Interviewer: What is the target?

Designer: It is a flavin reductase like domain-containing protein, possibly just one domain of it. The site is an acidic patch where a helix and loops meet several strands.

Interviewer: The target sequence is MAFISTVSGEGIRNIAPYSCLMPILRPFDLICVASAKMRDTYVNIMETEEFVINLPGADMVEKVIPTASHVPPEIDEFELAGLEEKPSAKVTVPGIRGCYAWMECELHRIYEDTYMEVPYLLIVGKVVHLEVDDRIYNRNDGSWDTEAARPLMMVESDRGMHFCTVTDLKYFEPYGAMFPDGKDPLSWMYKEESP

The starting binder, a nanobody numbered sequentially along its chain, is QVQLQESGGGLEQAGDSLRLSCAASGLTVSDYAMGWFRQAPGKEREFVAYIRPVTGKTYYTNSVKGRFTISRDNAKNTVYLQMNSLKPEDTAVYYCARAIYRAGLRSPENYDYWGQGTQVTVSS

The two are predicted to dock like this:
Amino acid sequence: MAFISTVSGEGIRNIAPYSCLMPILRPFDLICVASAKMRDTYVNIMETEEFVINLPGADMVEKVIPTASHVPPEIDEFELAGLEEKPSAKVTVPGIRGCYAWMECELHRIYEDTYMEVPYLLIVGKVVHLEVDDRIYNRNDGSWDTEAARPLMMVESDRGMHFCTVTDLKYFEPYGAMFPDGKDPLSWMYKEESP
Amino acid sequence: QVQLQESGGGLEQAGDSLRLSCAASGLTVSDYAMGWFRQAPGKEREFVAYIRPVTGKTYYTNSVKGRFTISRDNAKNTVYLQMNSLKPEDTAVYYCARAIYRAGLRSPENYDYWGQGTQVTVSS
């Protein structure tokens, strides 16, 4: 799961949690977020065409409820949740300090449709900048220490919604053998937890 | 090679209307935020309007709101500036530009390709 930060056309900062996000096409730099219509996240993206996907560790689980709250759009979600901003490199929208990775996105496309008379959105972003916390990133080989990052995950079970983290990682080897030349052309952008 | 070519400038009377065109080649105008800027003699280049690529939302400097309209025709790969109710203070060279990203679109530093400009002169 991720926190998506946005800024309104009036400069009001917003944060909302999203569990329905996926890379669209590997090795490309597109990521999709499924969203209900009538969210401040969507309104802000329509105004600015920018957003940041913040990847929180499990230590941030207590921030889910404050950032999921239905509050008036003039309320600054960073202040409400007690979160500090992290300046972004390529977009105006700030990231959330204390996450383990940040994807700065520009809006690529929105798909809107209805199901059972309920509107839904697929928001596609192009990742224009990826930043990873130095404590989890290995500069020698470009790998991420995913177990040290402790990605915040949300799962549904017969007992309702649960938060957890990743353990017992299984290495897929040889991954490069899936490509004709043995190499993923965007390998520095390709991670299990990011698009 | 990316090129932006403005046209449609000229001498007008106050209260008249004029439409500027910006024909693009080597880029698709619907992939980028596109902007109009103007420069009066002895002044710095100033923001006039921009249009966002995905949503088509438009933004204007305060002095032109309600009088000027930025638009685009994707089939012709062309950006327009419709200028109504012209005033003598609208006299300037008008430039079309392409933004690098979608941040800071009121600042000329965030645009990486520029047309050569078209002169608009408004007499009282």
């Amino acid at each position: 799961m991720a926190f998506i930060s946005t800024v309104s056309g009036e400069g009001i900062r917003n944060i909302a949690p999203y569990s329905c996000l996926m890379p669209i096409l590997r090795p490309f730099d597109l990521i999709c977020v499924a969203s209900a219509k009538m969210r401040d996240t969507y309104v802000n993206i329509m105004e600015t065409e920018e957003f940041v996907i913040n990847l929180p560790g499990a230590d941030m689980v207590e921030k889910v409820i404050p950032t999921a709250s239905h509050v008036p759009p003039e309320i600054d979600e960073f202040e409400l949740a007690g979160l500090e901003e992290k300046p972004s490199a390529k977009v105006t929208v700030p990231g959330i300090r204390g996450c383990y990775a940040w994807m700065e996105c520009e809006l690529h496309r929105i798909y809107e449709d209805t199901y059972m008379e309920v509107p839904y959105l697929l928001i596609v972003g192009k990742v224009v900048h990826l930043e990873v916390d130095d404590r989890i990133y290995n500069r020698n080989d470009g790998s991420w220490d995913t177990e040290a990052a402790r990605p915040l995950m949300m799962v549904e079970s017969d007992r309702g919604m649960h938060f957890c983290t990743v353990t017992d990682l299984k290495y897929f080897e040889p991954y490069g053998a899936m490509f004709p030349d043995g190499k993923d052309p965007l390998s520095w952008m390709y991670k299990e937890e990011s698009p | 090679q990316v090129q932006l070519q403005e046209s449609g400038g000229g001498l007008e009377q106050a209260g008249d209307s004029l439409r500027l065109s910006c024909a693009a080649s080597g880029l698709t105008v619907s992939d980028y935020a596109m902007g109009w800027f103007r420069q009066a003699p002895g002044k710095e280049r100033e923001f006039v309007a921009y249009i966002r690529p995905v949503t088509g939302k438009t933004y204007y400097t305060n002095s032109v709101k309600g009088r000027f309209t930025i638009s685009r025709d994707n089939a012709k790969n062309t950006v327009y500036l419709q200028m109504n109710s012209l005033k003598p203070e609208d006299t300037a060279v008008y430039y079309c530009a392409r933004a690098i990203y979608r941040a800071g679109l009121r600042s000329p530093e965030n645009y990486d390709y520029w047309g050569q400009g078209t002169q608009v002169t408004v007499s009282s």

How do they meet?

Designer: The binder's CDR2 loop lies against target residues M46 to E49, while CDR3 reaches E49, E50, K90, V91, E106, L107 and V128. All structures and binding effects here come from computational prediction, not laboratory measurement.

Interviewer: Take the binder mutant with Y59F and Y101A. What do those tyrosines do?

Designer: Y59 hydrogen-bonds to the backbone of target E47, and Y101 rests against target K90, E106 and V128. The pair ranks lower, with no reliable pose. Losing either the hydroxyl at 59 or the ring at 101 could be responsible, and the starting design remains the parent sequence.

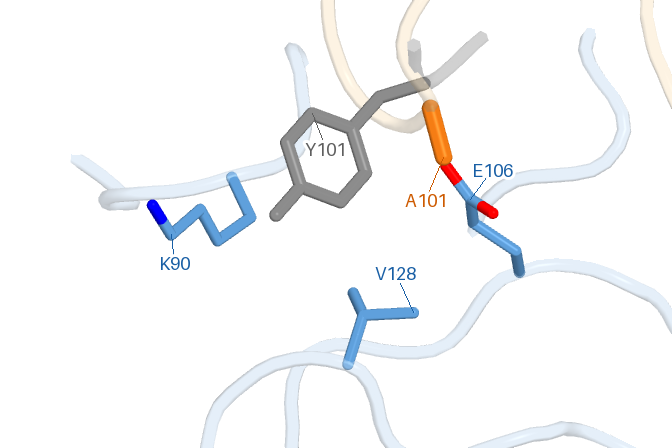
Binder Y101A near target K90, E106 and V128, with the old side chain gray, the new one orange and target residues blue. Each close-up shows one of several predicted models, with close polar atoms joined by dashes; the text follows the consensus of the predictions, so the two can differ.

Interviewer: What about Y101R alone, replacing that same ring?

Designer: Predicted affinity rises sharply. R101 forms a salt bridge with target E106, which probably outweighs having the positive target K90 nearby. Its neighbors adjust: binder R102 gains contact with target E50 but loses its backbone hydrogen bond to E106, and binder A103 trades E50 and V91 for T92. This becomes the parent sequence.

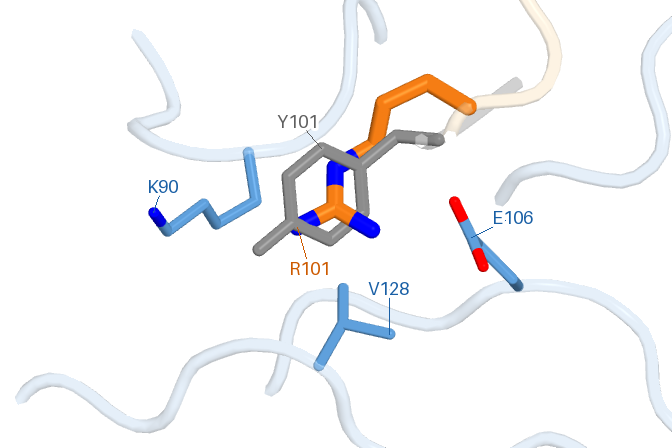
Binder Y101R with target K90, E106 and V128.

Interviewer: G104H and P108E change CDR3 residues with no steady target contact. What happens?

Designer: They are predicted to strengthen binding, and both are carried forward. H104 lies against target T92, while binder E108 stays clear of the target. R101 now touches V128 and is no longer close to K90, R102 regains its bond to E106, and binder T55 bonds to the M46 backbone, although Y59 loses its bond to E47 and A103 leaves T92. The loop may sit better, but neither substitution can take the credit alone.

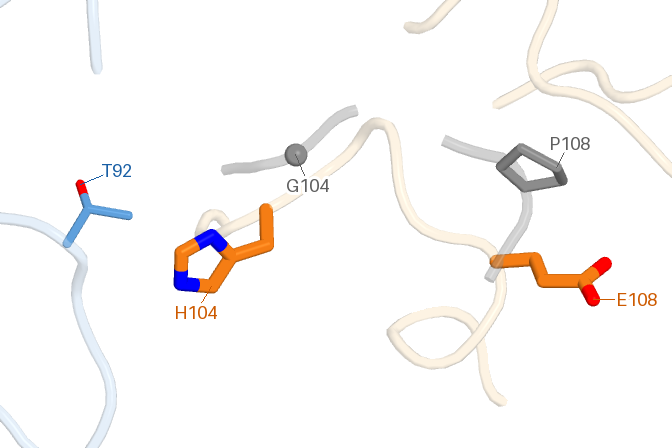
Binder G104H and P108E with target T92.

Interviewer: How does K57F with I100D compare?

Designer: Binder K57 touches target E47 and forms a salt bridge with it, while I100 makes no lasting contact. This mutant ranks higher and becomes the parent sequence. F57 still lies against E47, binder R52 now does too, and D100 stays off the target. The salt bridge appears dispensable, though the contacts do not reveal which substitution brings the gain.

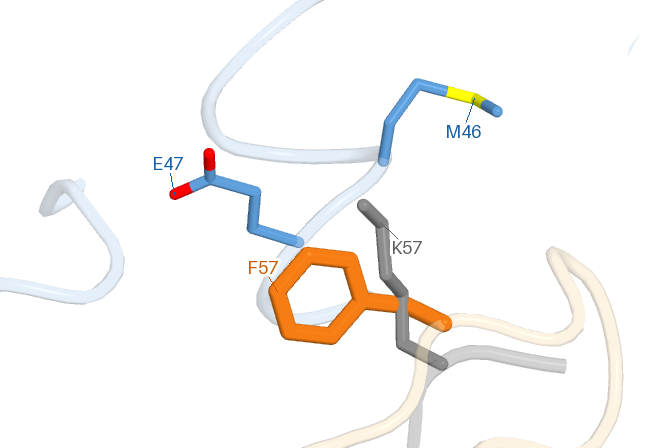
Binder K57F with target M46 and E47.

Interviewer: And T55I with R106G?

Designer: Binder T55 nestles against target M46 and E49, hydrogen-bonding to the M46 backbone and to E49. Binder R106 has no steady contact. The calculation strongly disfavors the pair. I55 keeps the packing and its backbone bond to E49, and adds L107, but lacks a hydroxyl for the other bonds. R102 also loses its packing against E49. The missing hydroxyl is a plausible cause, though glycine at 106 could also loosen CDR3.

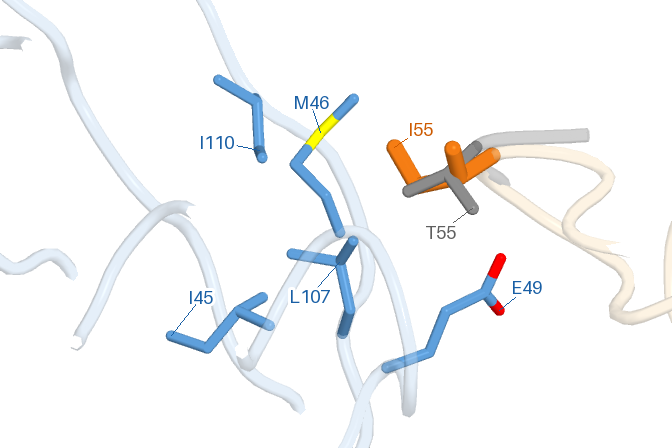
Binder T55I with target I45, M46, E49, L107 and I110.

Interviewer: What do R101D and R102T do?

Designer: R101 pairs with target E106 and touches V128. R102 lies across target E49, E50 and E106, with a salt bridge to E49 and hydrogen bonds to E106 and the L107 backbone. Predicted affinity falls steeply. The nanobody adopts another pose, where D101 grazes target R109 and T102 bonds to the I110 backbone. Replacing both positive charges and adding a negative one probably suits this acidic patch poorly.

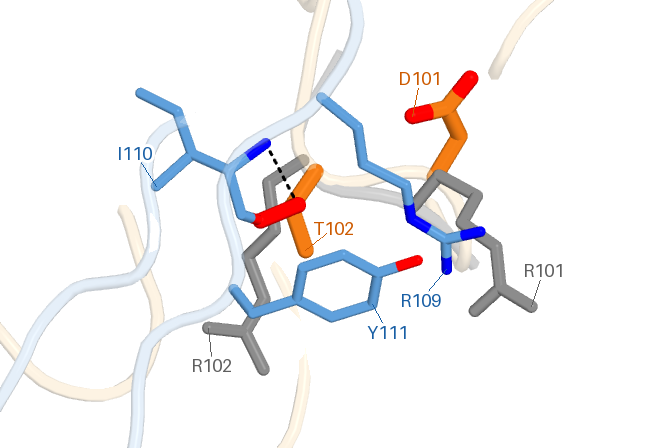
Binder R101D and R102T with target R109, I110 and Y111.

Interviewer: Suppose CDR2 takes P53H and F57H, where the proline touches target E49 and the phenylalanine touches E47.

Designer: That ranks far lower. H53 only brushes E49, while H57 contacts M46 and E47. Binder A103 picks up T92, but R52 loses its packing against E47, V54 loses target H108, and the salt bridge from R101 to E106 breaks. Proline may help shape the loop, though the two histidines' effects cannot be separated.

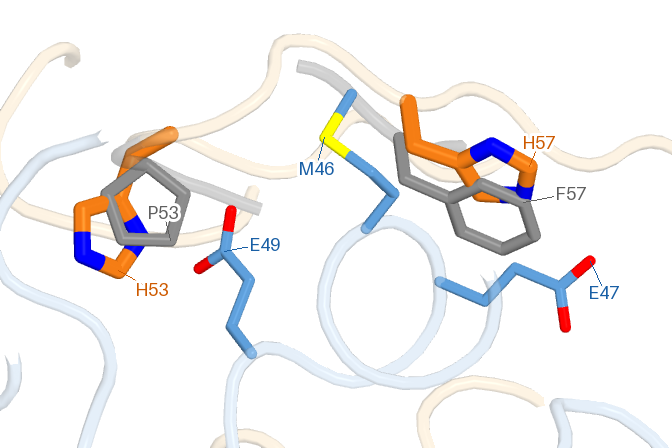
Binder P53H and F57H with target M46, E47 and E49.

Interviewer: What if F57H is paired with R102T?

Designer: That replaces the ring against target E47 and the arginine spanning E49, E50, E106 and L107. It is expected to hurt badly, and no dependable pose emerges. Threonine is short and neutral, so it is unlikely to do the arginine's job, but H57 may contribute too.

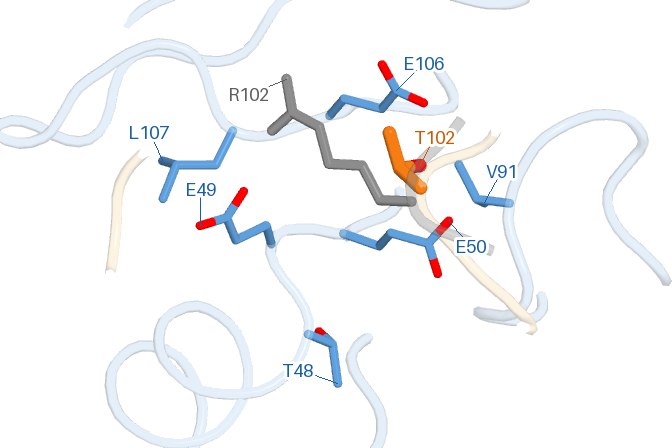
Binder R102T with target E49, E50, E106 and L107.

Interviewer: How about R52I with T55K?

Designer: Binder R52 runs along target E47, T48 and E49, hydrogen-bonding to the E47 and T48 backbones, and T55 bonds to M46 and E49. The mutant is predicted to weaken binding greatly, leaving its placement uncertain. Isoleucine's side chain cannot donate hydrogen bonds, and lysine may be too long for threonine's spot despite its complementary charge.

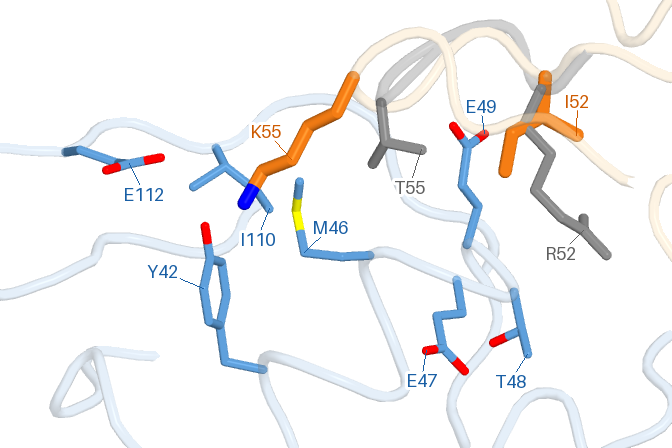
Binder R52I and T55K with target M46, E47, T48 and E49.

Interviewer: R101H changes only the arginine that meets target E106 and V128. What is the prediction?

Designer: It ranks far below the parent sequence. The pose shifts, and H101 hardly reaches E106. Histidine is shorter and mostly uncharged at neutral pH, so this suggests the position needs reach, positive charge or both.

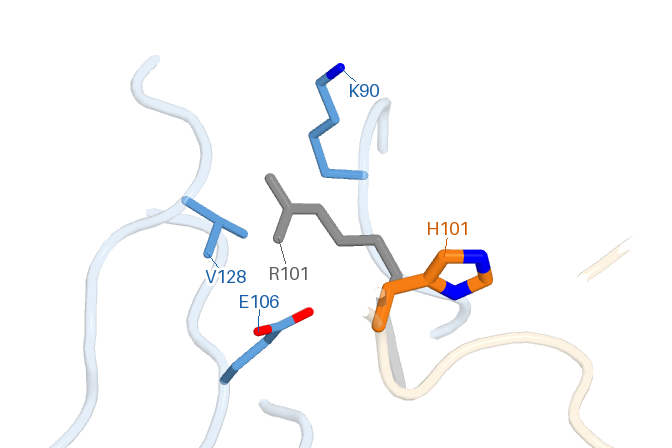
Binder R101H with target K90, E106 and V128.

Interviewer: And T55P, at the threonine bonded to target M46 and E49?

Designer: Predicted affinity falls a long way, and the complex has no well-defined arrangement. Proline lacks both the hydroxyl and the backbone NH, and it restricts the loop's shape. That fits the idea that hydrogen bonding matters here, as the isoleucine mutant hints.

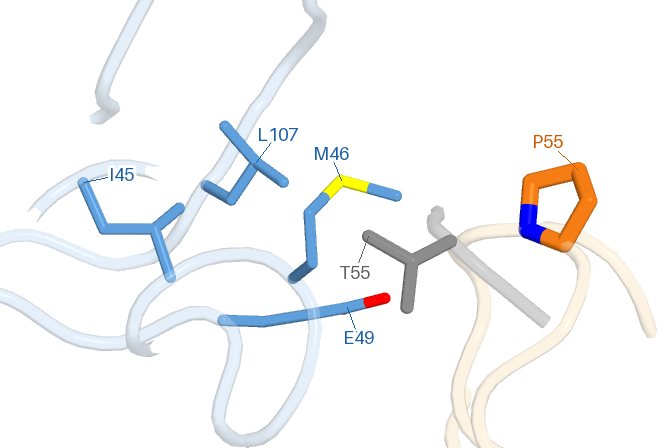
Binder T55P with target I45, M46, E49 and L107.

Interviewer: What comes of R101Q with A103S?

Designer: R101 has its salt bridge to target E106. In this parent sequence, A103 touches target V91 and bonds through its backbone to E50. The pair is heavily disfavored by the calculation, with no trustworthy pose. Glutamine can hydrogen-bond but has no charge, which may explain it, although serine also puts a polar group beside the nonpolar V91.

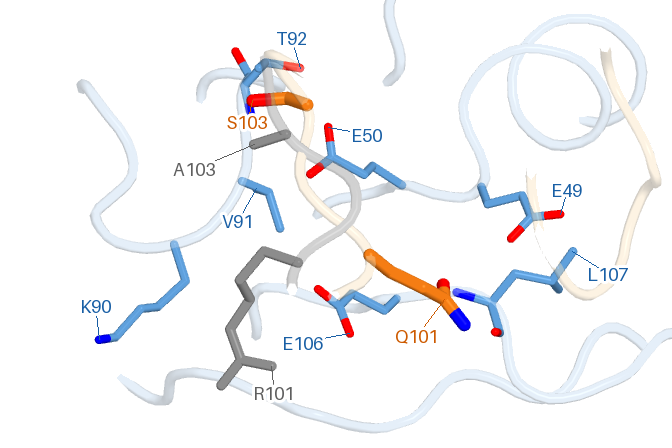
Binder R101Q and A103S with target E50, V91 and E106.

Interviewer: Consider F57L with R102K, replacing the ring on target E47 and the arginine that bridges to E49.

Designer: Together they are predicted to weaken binding severely, and no clear binding mode appears. Lysine keeps the charge but lacks arginine's flat guanidinium group, which can bond in several directions. Leucine stays nonpolar but loses the aromatic face. Either difference could matter.

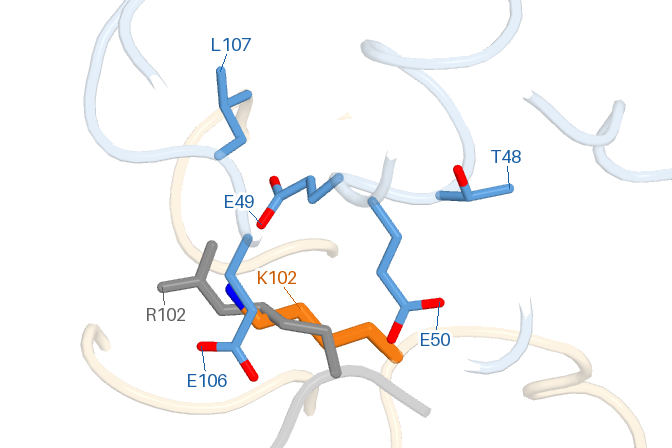
Binder R102K with target E49, E50, E106 and L107.

Interviewer: And F57L with R52N?

Designer: Both original residues touch target E47, and R52 also bonds to the E47 and T48 backbones. This mutant ranks much lower, with its position on the target unresolved. Asparagine can donate hydrogen bonds but may not reach far enough. With leucine also present, that remains a guess.

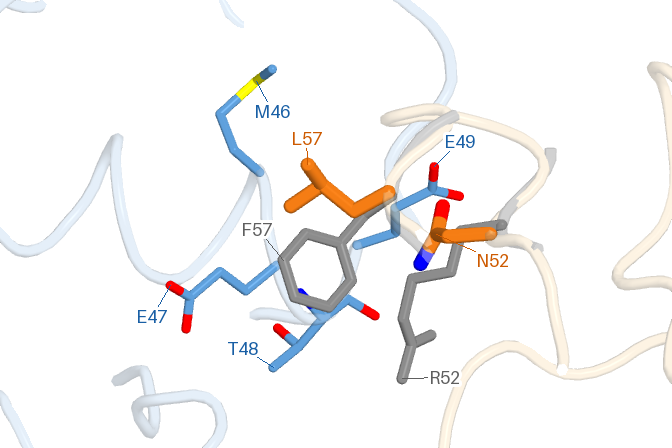
Binder R52N and F57L with target M46, E47, T48 and E49.

Interviewer: What does R102W do by itself, at the arginine among target E49, E50 and E106?

Designer: It is expected to hurt considerably, and it yields no credible pose. Here the loss belongs to position 102 alone. Tryptophan offers bulk but no positive charge, so the position likely depends on arginine's charge and hydrogen-bonding geometry, a reading that also fits the threonine and lysine mutants.

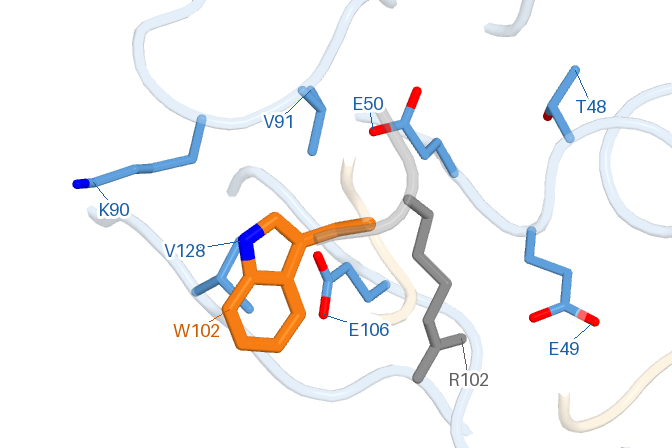
Binder R102W with target E49, E50 and E106.

Interviewer: How do P53A and F57K fare, replacing the contacts with target E49 and E47?

Designer: Predicted affinity falls markedly, and the docking becomes uncertain. Earlier parent sequences hold a pose with K57, which casts suspicion on losing the proline's rigidity. However, they also lack binder D100, so the comparison is imperfect.

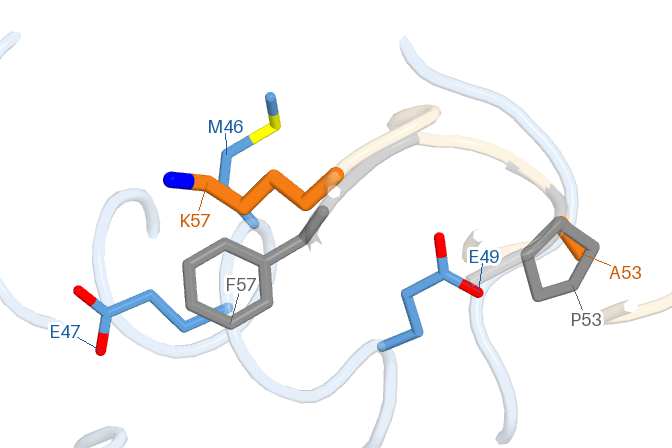
Binder P53A and F57K with target M46, E47 and E49.

Interviewer: What about R101Y, putting the original tyrosine in place of the arginine at target E106 and V128?

Designer: The calculation disfavors it by a wide margin. The nanobody docks differently, with Y101 lying against target E112 and bonding to its backbone. The salt bridge to E106 appears to help fix the orientation, even with the other substitutions in place.

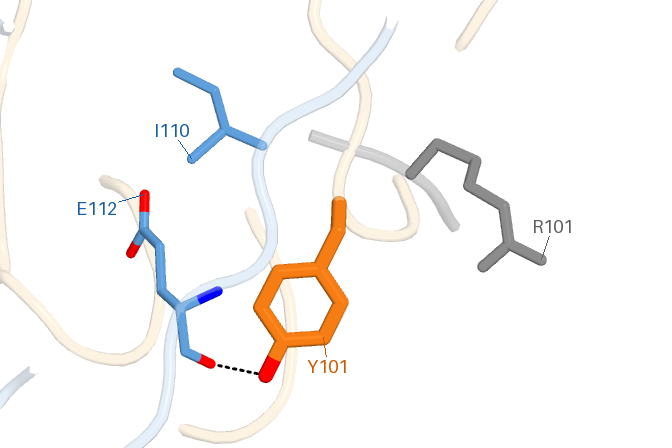
Binder R101Y with target I110 and E112.

Interviewer: Which design ranks highest overall?

Designer: The one carrying K57F, I100D, Y101R, G104H and P108E. It ranks far above the start, though its predicted interface is only moderately certain. Its sequence is QVQLQESGGGLEQAGDSLRLSCAASGLTVSDYAMGWFRQAPGKEREFVAYIRPVTGFTYYTNSVKGRFTISRDNAKNTVYLQMNSLKPEDTAVYYCARADRRAHLRSEENYDYWGQGTQVTVSS

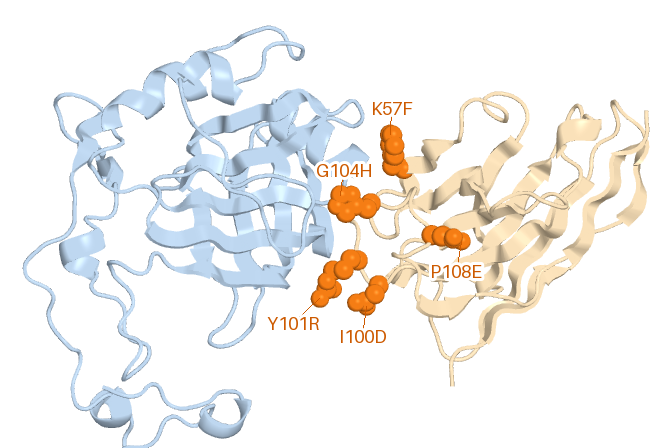
The final complex, with the target pale blue, the binder pale orange and side chains that differ from the start as orange spheres.

Interviewer: So what does this target want from a binder?

Designer: The predictions favor long, positive hydrogen-bond donors facing its glutamates. In CDR3, that means arginine at 101 for target E106, and arginine at 102 for E49, E106 and the L107 backbone. Single substitutions support both choices.

In CDR2, they favor a small hydroxyl-bearing residue, threonine, at 55 to bond with target M46 and E49. R52 for the E47 and T48 backbones, a rigid P53 and an aromatic F57 against E47 also look useful, as do the small A103 by target V91 and H104 by T92, but these are only changed in pairs. Binder V54 adds packing against target E49, L107 and H108 and is never varied.

Acidic residues appear acceptable at binder positions 100 and 108, which stay off the target. The predictions argue against neutral or acidic replacements at 101 and 102, proline at 55, and trading the CDR2 hydrogen bonds for nonpolar bulk.